Biochemist: How does an antibody grip a site where charged loops run alongside exposed aromatic rings? Burying a charge costs hydration, while rings favor a nonpolar partner. The target is transmembrane protein 256 from jawed vertebrates, and the binder is an antibody Fv.

Target sequence: MAWLRVGALSGSVAVAAAAYGAHGFRRSDRDDYQKEIFETANRYHILHSLVLLSVPRCRRPGVAGALLSAGMTLFCGPFYYFAVTGDPSLNRAAPVGGTLLILGWAAMAL

Starting Fv: VH: QVQLVQSGAEVKKPGSSVKVSCKASGGSILYYYISWVRQAPGQGLEWMGSIIAVEGTANYAQKFQGRVTITADESTSTAYMELSSLRSEDTAVYYCARRENSRLGHWGQGTLVTVSS VL: DIQMTQSPSSVSASVGDRVTITCRASQGGHYKINWYQQKPGKAPKLLIYATDKLESGVPSRFSGSGSGTDFTLTISSLQPEDFATYYCQQSDTTPTFGQGTKVEIK

Predicted starting complex, target first:
């Protein structure tokens, strides 16, 4: 139940960010790549919020939930930061985040 | 603070090609567009094209499509612009600039390319 | 492509004068304008970004304004070091420049 609530809240934030991306952020004077990265971060954010809704059904929900949440934070967070600010200094965390997401999906299966 | 250092001046014959380099130090080019802008003697600024190294894709101004090739090597933080089929009208100073947040805040020193018959 | 047209093409002014340069875009939109200064033999230097924001290290006598298709750069009190050519630029991924305005100091 806790992971369902985290996933639902995260999903709500992700949809709000999508609305900002479509209406506010797209019209801003950021580079096209910043806009592209926002959309990528938002897509992963939404998708992994949905995965969190299923975490309570797996054998080890604490492990899977922690890996997916940490992975989502380290993958999406730096890309949102870069998209908004133009500062890529946090982007080197994204590979770590992606690895944690892979491990989190695998943990769902075990 | 990023600095962009370009290759030296060149003298070329019509019909040949030129390749100008632009090396970034003190910063990366991976997540930034590198733009190429030229200026003929006594003339204004003319955008030629841009590249972003992380995607490896370049955009070109219509005027230069087919004659210009822009590439980047992220391992050396260096962008390249090659202009082929040179004409006397291509005599200009060629600048590279790093774009961030939709503005060109860091410029190279410029490379004079002279095309003489 | 959005074309940027500057006016005037040149202006002669005295130190202390207020100088205004205009830039007109061929199409309206929600895009922003950058302004660059170029001195002879030197690379352009960014002065104003996002229409009205002052770049770090640029004196406050420079300001930008405008919306839609009409944009301005203002130098409130012209200094000897402001002798240069000024370019507006539409700030999307295809950075289209105006043709330039030369400011000459009498």

Structural biologist: The structures are models, and every verdict of tighter, looser or unchanged binding comes from calculation, not measurement. Numbering runs sequentially along each chain. H: and L: mark the heavy and light chains, and unprefixed residues belong to the target.

At the start, CDR-H1 and CDR-H2 gather around Y33, with H:Y31 also reaching F82, P88 and N91. CDR-H3 meets the loop containing D29, R30 and D31, and L:K32 rests against D29.

Biochemist: What does H:E55K/H:S102L do?

Structural biologist: Predicted affinity rises, making this the best design so far. In CDR-H2, the glutamate sat near the like-charged E36. Lysine forms a salt bridge there and still leans on Y33. In CDR-H3, leucine trades serine's hydrogen bonds to the D29–D31 backbone for packing against those residues, keeping its own backbone bond to D31. H:R99 loses its packing on D31. Turning repulsion into attraction is a plausible cause, but the mutations arrive together.

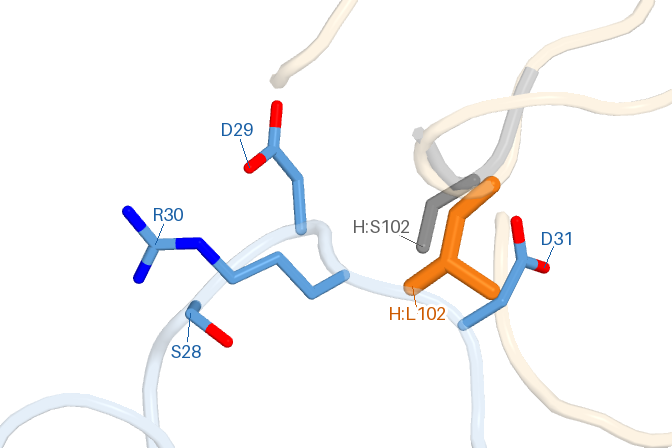
H:S102L beside S28, D29, R30 and D31, with the old side chain gray, the new one orange and target residues blue. The close-ups each come from a single predicted structure, whose polar contacts are dashed; only those that persist from model to model count as bonds in the text.

Biochemist: And L:G29E, in CDR-L1?

Structural biologist: It is predicted to be harmless but brings no gain, so it is not kept. Neither glycine nor glutamate makes lasting contact with the target.

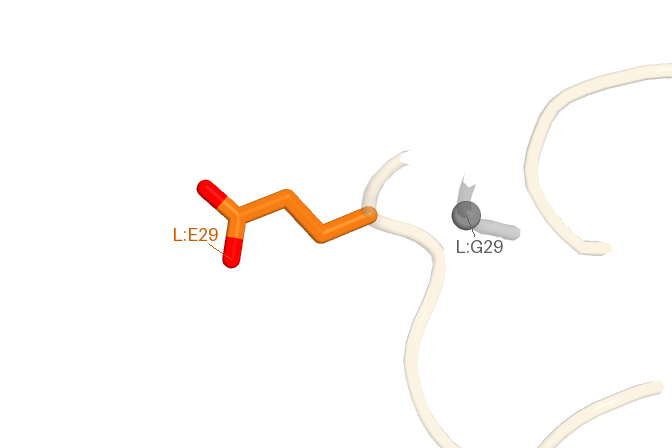
L:G29E, with no target residue near enough to draw.

Biochemist: How does H:K55Q/H:L102I fare?

Structural biologist: This mutant is expected to be a weaker binder and is dropped. Glutamine stays against Y33 but replaces the salt bridge to E36 with a hydrogen bond. Isoleucine touches only D29, losing R30 and D31, backbone bond included. The missing charge may matter, though either mutation could contribute.

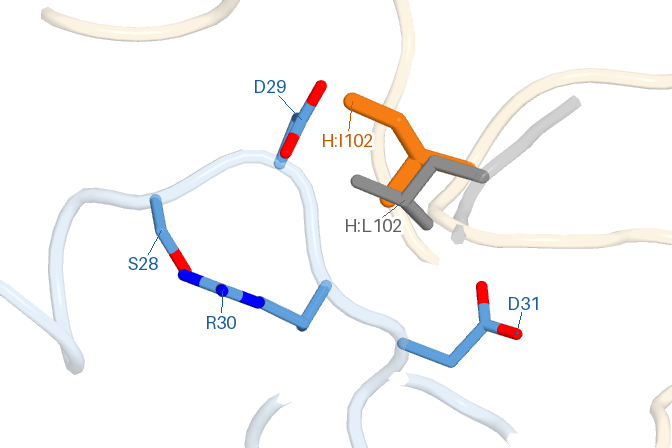
H:L102I with S28, D29, R30 and D31.

Biochemist: What about H:K55L/H:N101Y?

Structural biologist: Predicted affinity falls sharply, and the pair is discarded. Leucine cannot supply lysine's salt bridge to E36. In CDR-H3, the asparagine hydrogen-bonded to Q34 and, through its backbone, to D31, and a bulky tyrosine may not fit there. The model cannot place this mutant reliably, so those explanations remain guesses.

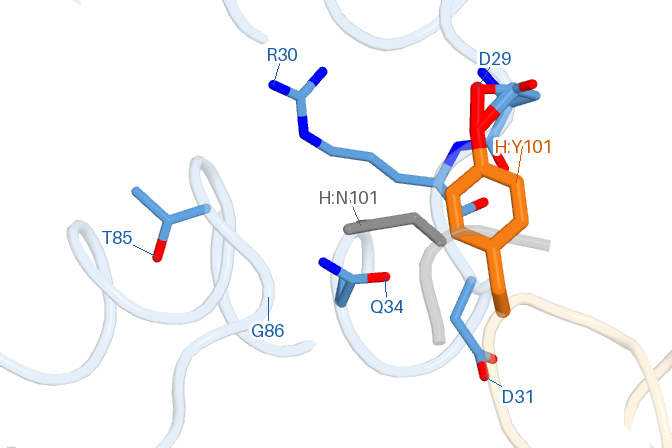
H:N101Y with D29, R30, D31, Q34, T85 and G86.

Biochemist: Suppose CDR-H3 carries H:L102V/H:R103Y.

Structural biologist: Predicted affinity holds about level, so the best design so far stands. Valine keeps only the D29 contact, and tyrosine stays clear of the target, whereas arginine grazed D29. H:N101 loses its backbone bond to D31, while H:R99 gains a hydrogen bond to the D29 backbone, perhaps compensating. Leucine's broader contacts look dispensable.

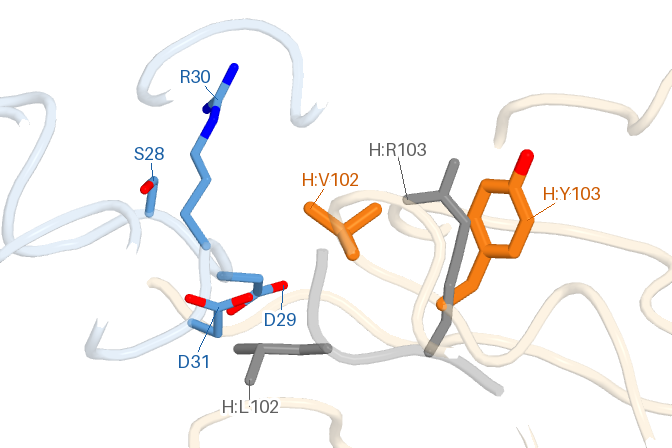
H:L102V/H:R103Y beside S28, D29, R30 and D31.

Biochemist: What happens with H:E100Q, in the same loop?

Structural biologist: It is predicted to be helpful and joins the best design so far. Glutamate only brushed D31, whereas glutamine lies against G86 and hydrogen-bonds to its backbone. The amide is similar in size but can donate a hydrogen bond, and it removes a negative charge from an acidic neighborhood. Both effects could account for the gain.

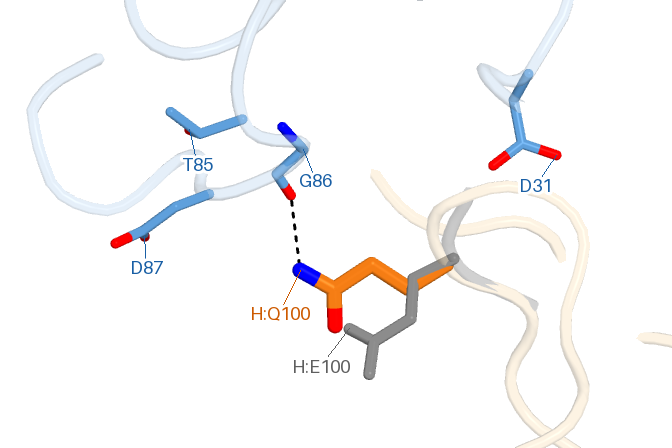
H:E100Q with D31, T85, G86 and D87.

Biochemist: And H:L30S/H:R99K?

Structural biologist: Predicted affinity hardly moves, and neither mutation is kept. H:30, in CDR-H1, has no stable target contact as leucine or serine. In CDR-H3, lysine rests against D31 without arginine's salt bridge. H:Q100 also stops packing against G86, and H:L102 against D31. The contacts do not explain why these losses cost so little.

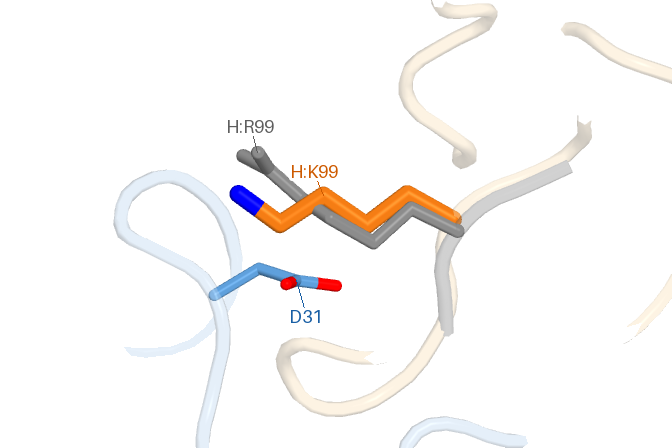
H:R99K next to D31.

Biochemist: How about H:Y32A/H:L102V?

Structural biologist: The pair is predicted to be harmful and is set aside. Alanine in CDR-H1 loses tyrosine's contact with P88, while valine this time retains all of leucine's contacts. Aromatic rings pack well against proline, so the missing ring is the likelier cause, although it is not tested alone.

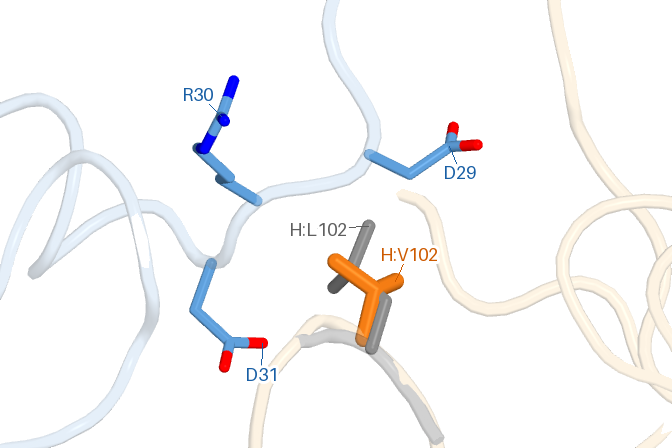
H:L102V beside D29, R30 and D31.

Biochemist: What comes of H:I34V/H:I52L?

Structural biologist: These are predicted to be harmless, without improving on the best design so far, which stays. H:34, in CDR-H1, has no lasting target contact either way. In CDR-H2, leucine meets Y33 as isoleucine did, suggesting that either hydrocarbon shape suits the ring.

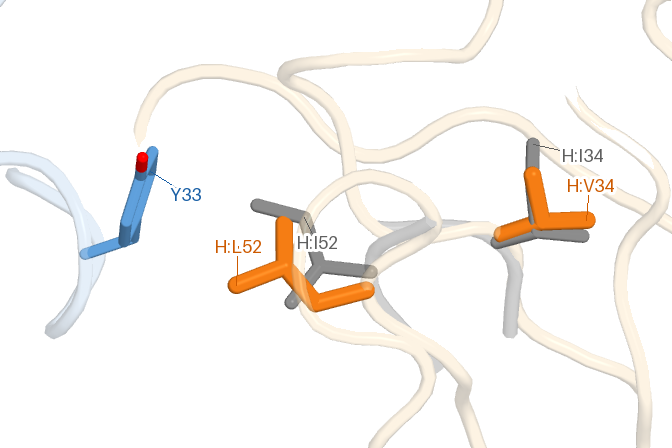
H:I34V/H:I52L, with the target's Y33.

Biochemist: And H:L102G/L:K32F?

Structural biologist: This mutant is expected to be a stronger binder and becomes the best design so far. Glycine gives up leucine's packing but keeps the backbone bond to D31 and adds a backbone-to-backbone bond with D29. In CDR-L1, lysine only skimmed R27 and D29, whereas phenylalanine lies against S28 and D29. H:N101 now packs against R30 and hydrogen-bonds to it, though H:Q100 loses its G86 packing. Glycine may let the loops approach more closely while the ring adds surface, but their contributions cannot be separated.

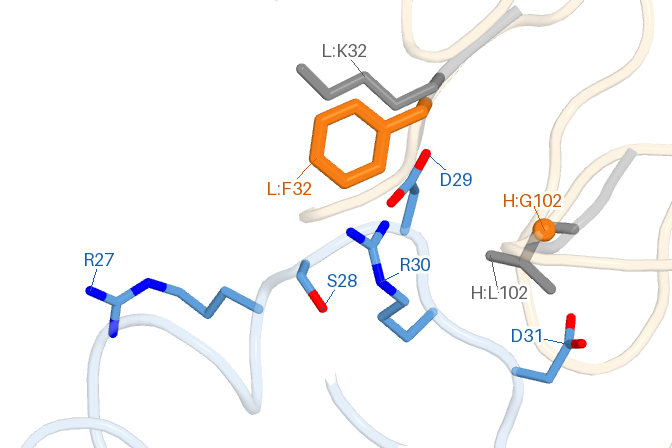
H:L102G/L:K32F with R27, S28, D29, R30 and D31.

Biochemist: What does H:Y31L/L:F32D do?

Structural biologist: Predicted affinity falls steeply, so both are dropped. Leucine still touches Y33, F82 and P88 but loses N91. Aspartate exchanges the ring's packing for a salt bridge with R27 and a backbone hydrogen bond to S28. Elsewhere, H:N101 loses its hold on R30, and H:Y33 loses a hydrogen bond to the target's Y33 backbone. The new salt bridge does not offset the damage, which could come from losing either ring or from placing an acid near D29.

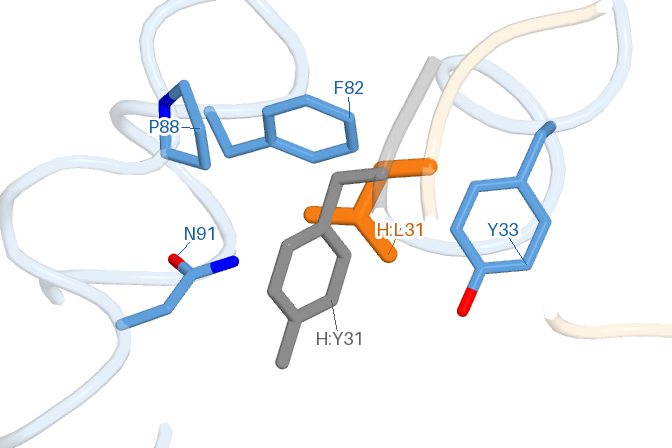
H:Y31L with Y33, F82, P88 and N91.

Biochemist: What about H:R99K on its own?

Structural biologist: It is predicted to be harmless, with no advantage, so arginine stays. Lysine preserves the packing against D31 but not the salt bridge. That bridge seems to add little, though lysine's positive charge may still count.

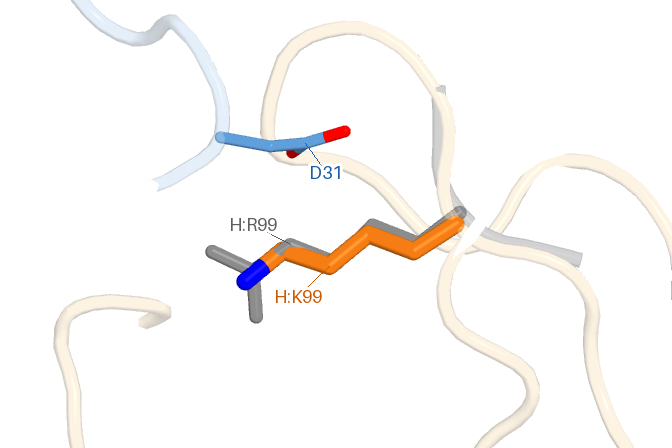
H:R99K alongside D31.

Biochemist: And H:Y33D, in CDR-H1?

Structural biologist: Expect a weaker binder, so tyrosine stays. Its ring lay against D31 and the target's Y33, and it hydrogen-bonded to the latter's backbone. Aspartate holds none of these contacts, and a new backbone bond from H:N101 to Q34 does not make up for them. The short acid probably lacks the reach and may be repelled by D31.

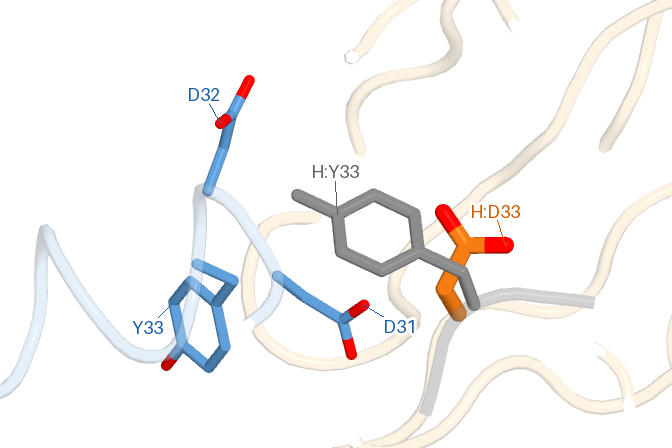
H:Y33D with the target's D31, D32 and Y33.

Biochemist: How does H:K55M compare?

Structural biologist: Predicted affinity falls, and lysine is retained. Methionine has a similar length and still touches Y33, but cannot form a salt bridge with E36. This single mutation points to the value of the positive charge, consistent with the losses in the mutants carrying glutamine or leucine here.

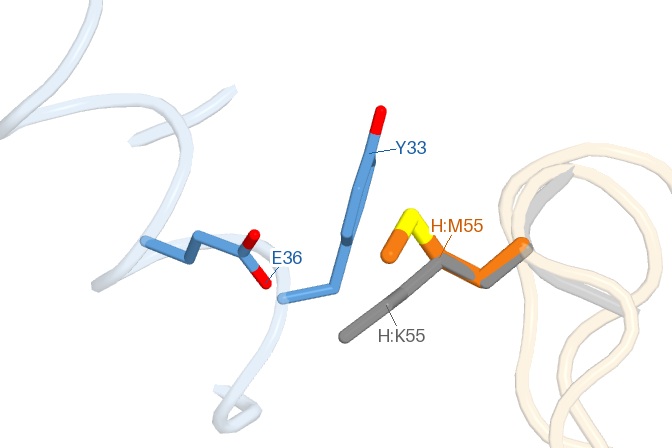
H:K55M with Y33 and E36.

Biochemist: What about H:R99K/L:P95T?

Structural biologist: Predicted affinity is essentially unchanged, so the pair is not adopted. Lysine again touches D31 without the salt bridge, and L:95, in CDR-L3, makes no sustained target contact as proline or threonine.

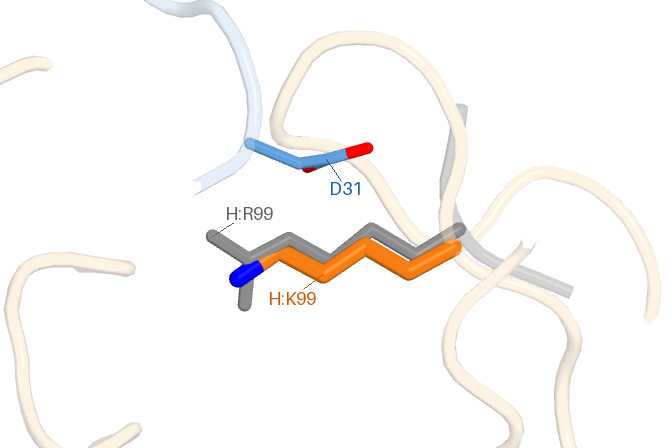
H:R99K and the target's D31.

Biochemist: Which design comes out best overall?

Structural biologist: The one that adds H:L102G/L:K32F. Relative to the start, it carries H:E55K/H:E100Q/H:S102G/L:K32F. It is expected to be a much stronger binder, and its interface is modelled with confidence.

Final Fv: VH: QVQLVQSGAEVKKPGSSVKVSCKASGGSILYYYISWVRQAPGQGLEWMGSIIAVKGTANYAQKFQGRVTITADESTSTAYMELSSLRSEDTAVYYCARRQNGRLGHWGQGTLVTVSS VL: DIQMTQSPSSVSASVGDRVTITCRASQGGHYFINWYQQKPGKAPKLLIYATDKLESGVPSRFSGSGSGTDFTLTISSLQPEDFATYYCQQSDTTPTFGQGTKVEIK

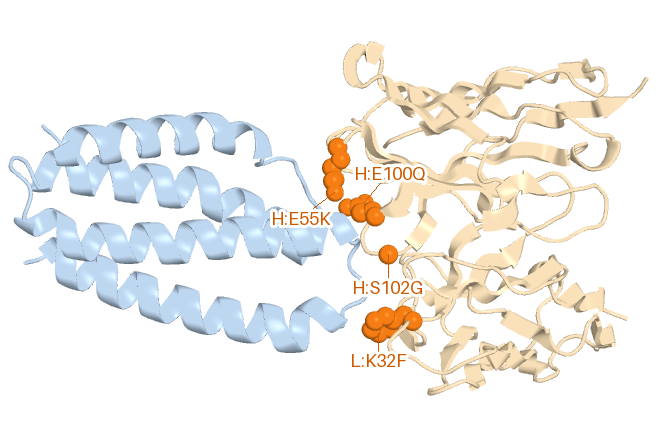
The final complex, with the target pale blue, the binder pale orange and side chains that differ from the start as orange spheres.

Biochemist: So what does this target want from a binder?

Structural biologist: The predictions favor rings and hydrocarbon around Y33, F82 and P88: tyrosines at H:31, H:32 and H:33, valine at H:54, and isoleucine or leucine at H:52. Among the tyrosines, only H:Y33 is tested alone. They also favor lysine at H:55 opposite E36, and neutral glutamine at H:100 bonding to the G86 backbone.

Along the charged loop, arginine or lysine serves at H:99. The asparagine at H:101 links R30, D31, Q34 and T85, and glycine at H:102 is favored together with phenylalanine at L:32.

The predictions argue against acids at H:33 and H:100, an uncharged H:55 and, less certainly, an acid at L:32, a bulky H:101 or smaller side chains at H:31 and H:32. The mutations at positions away from the target offer no predicted gain.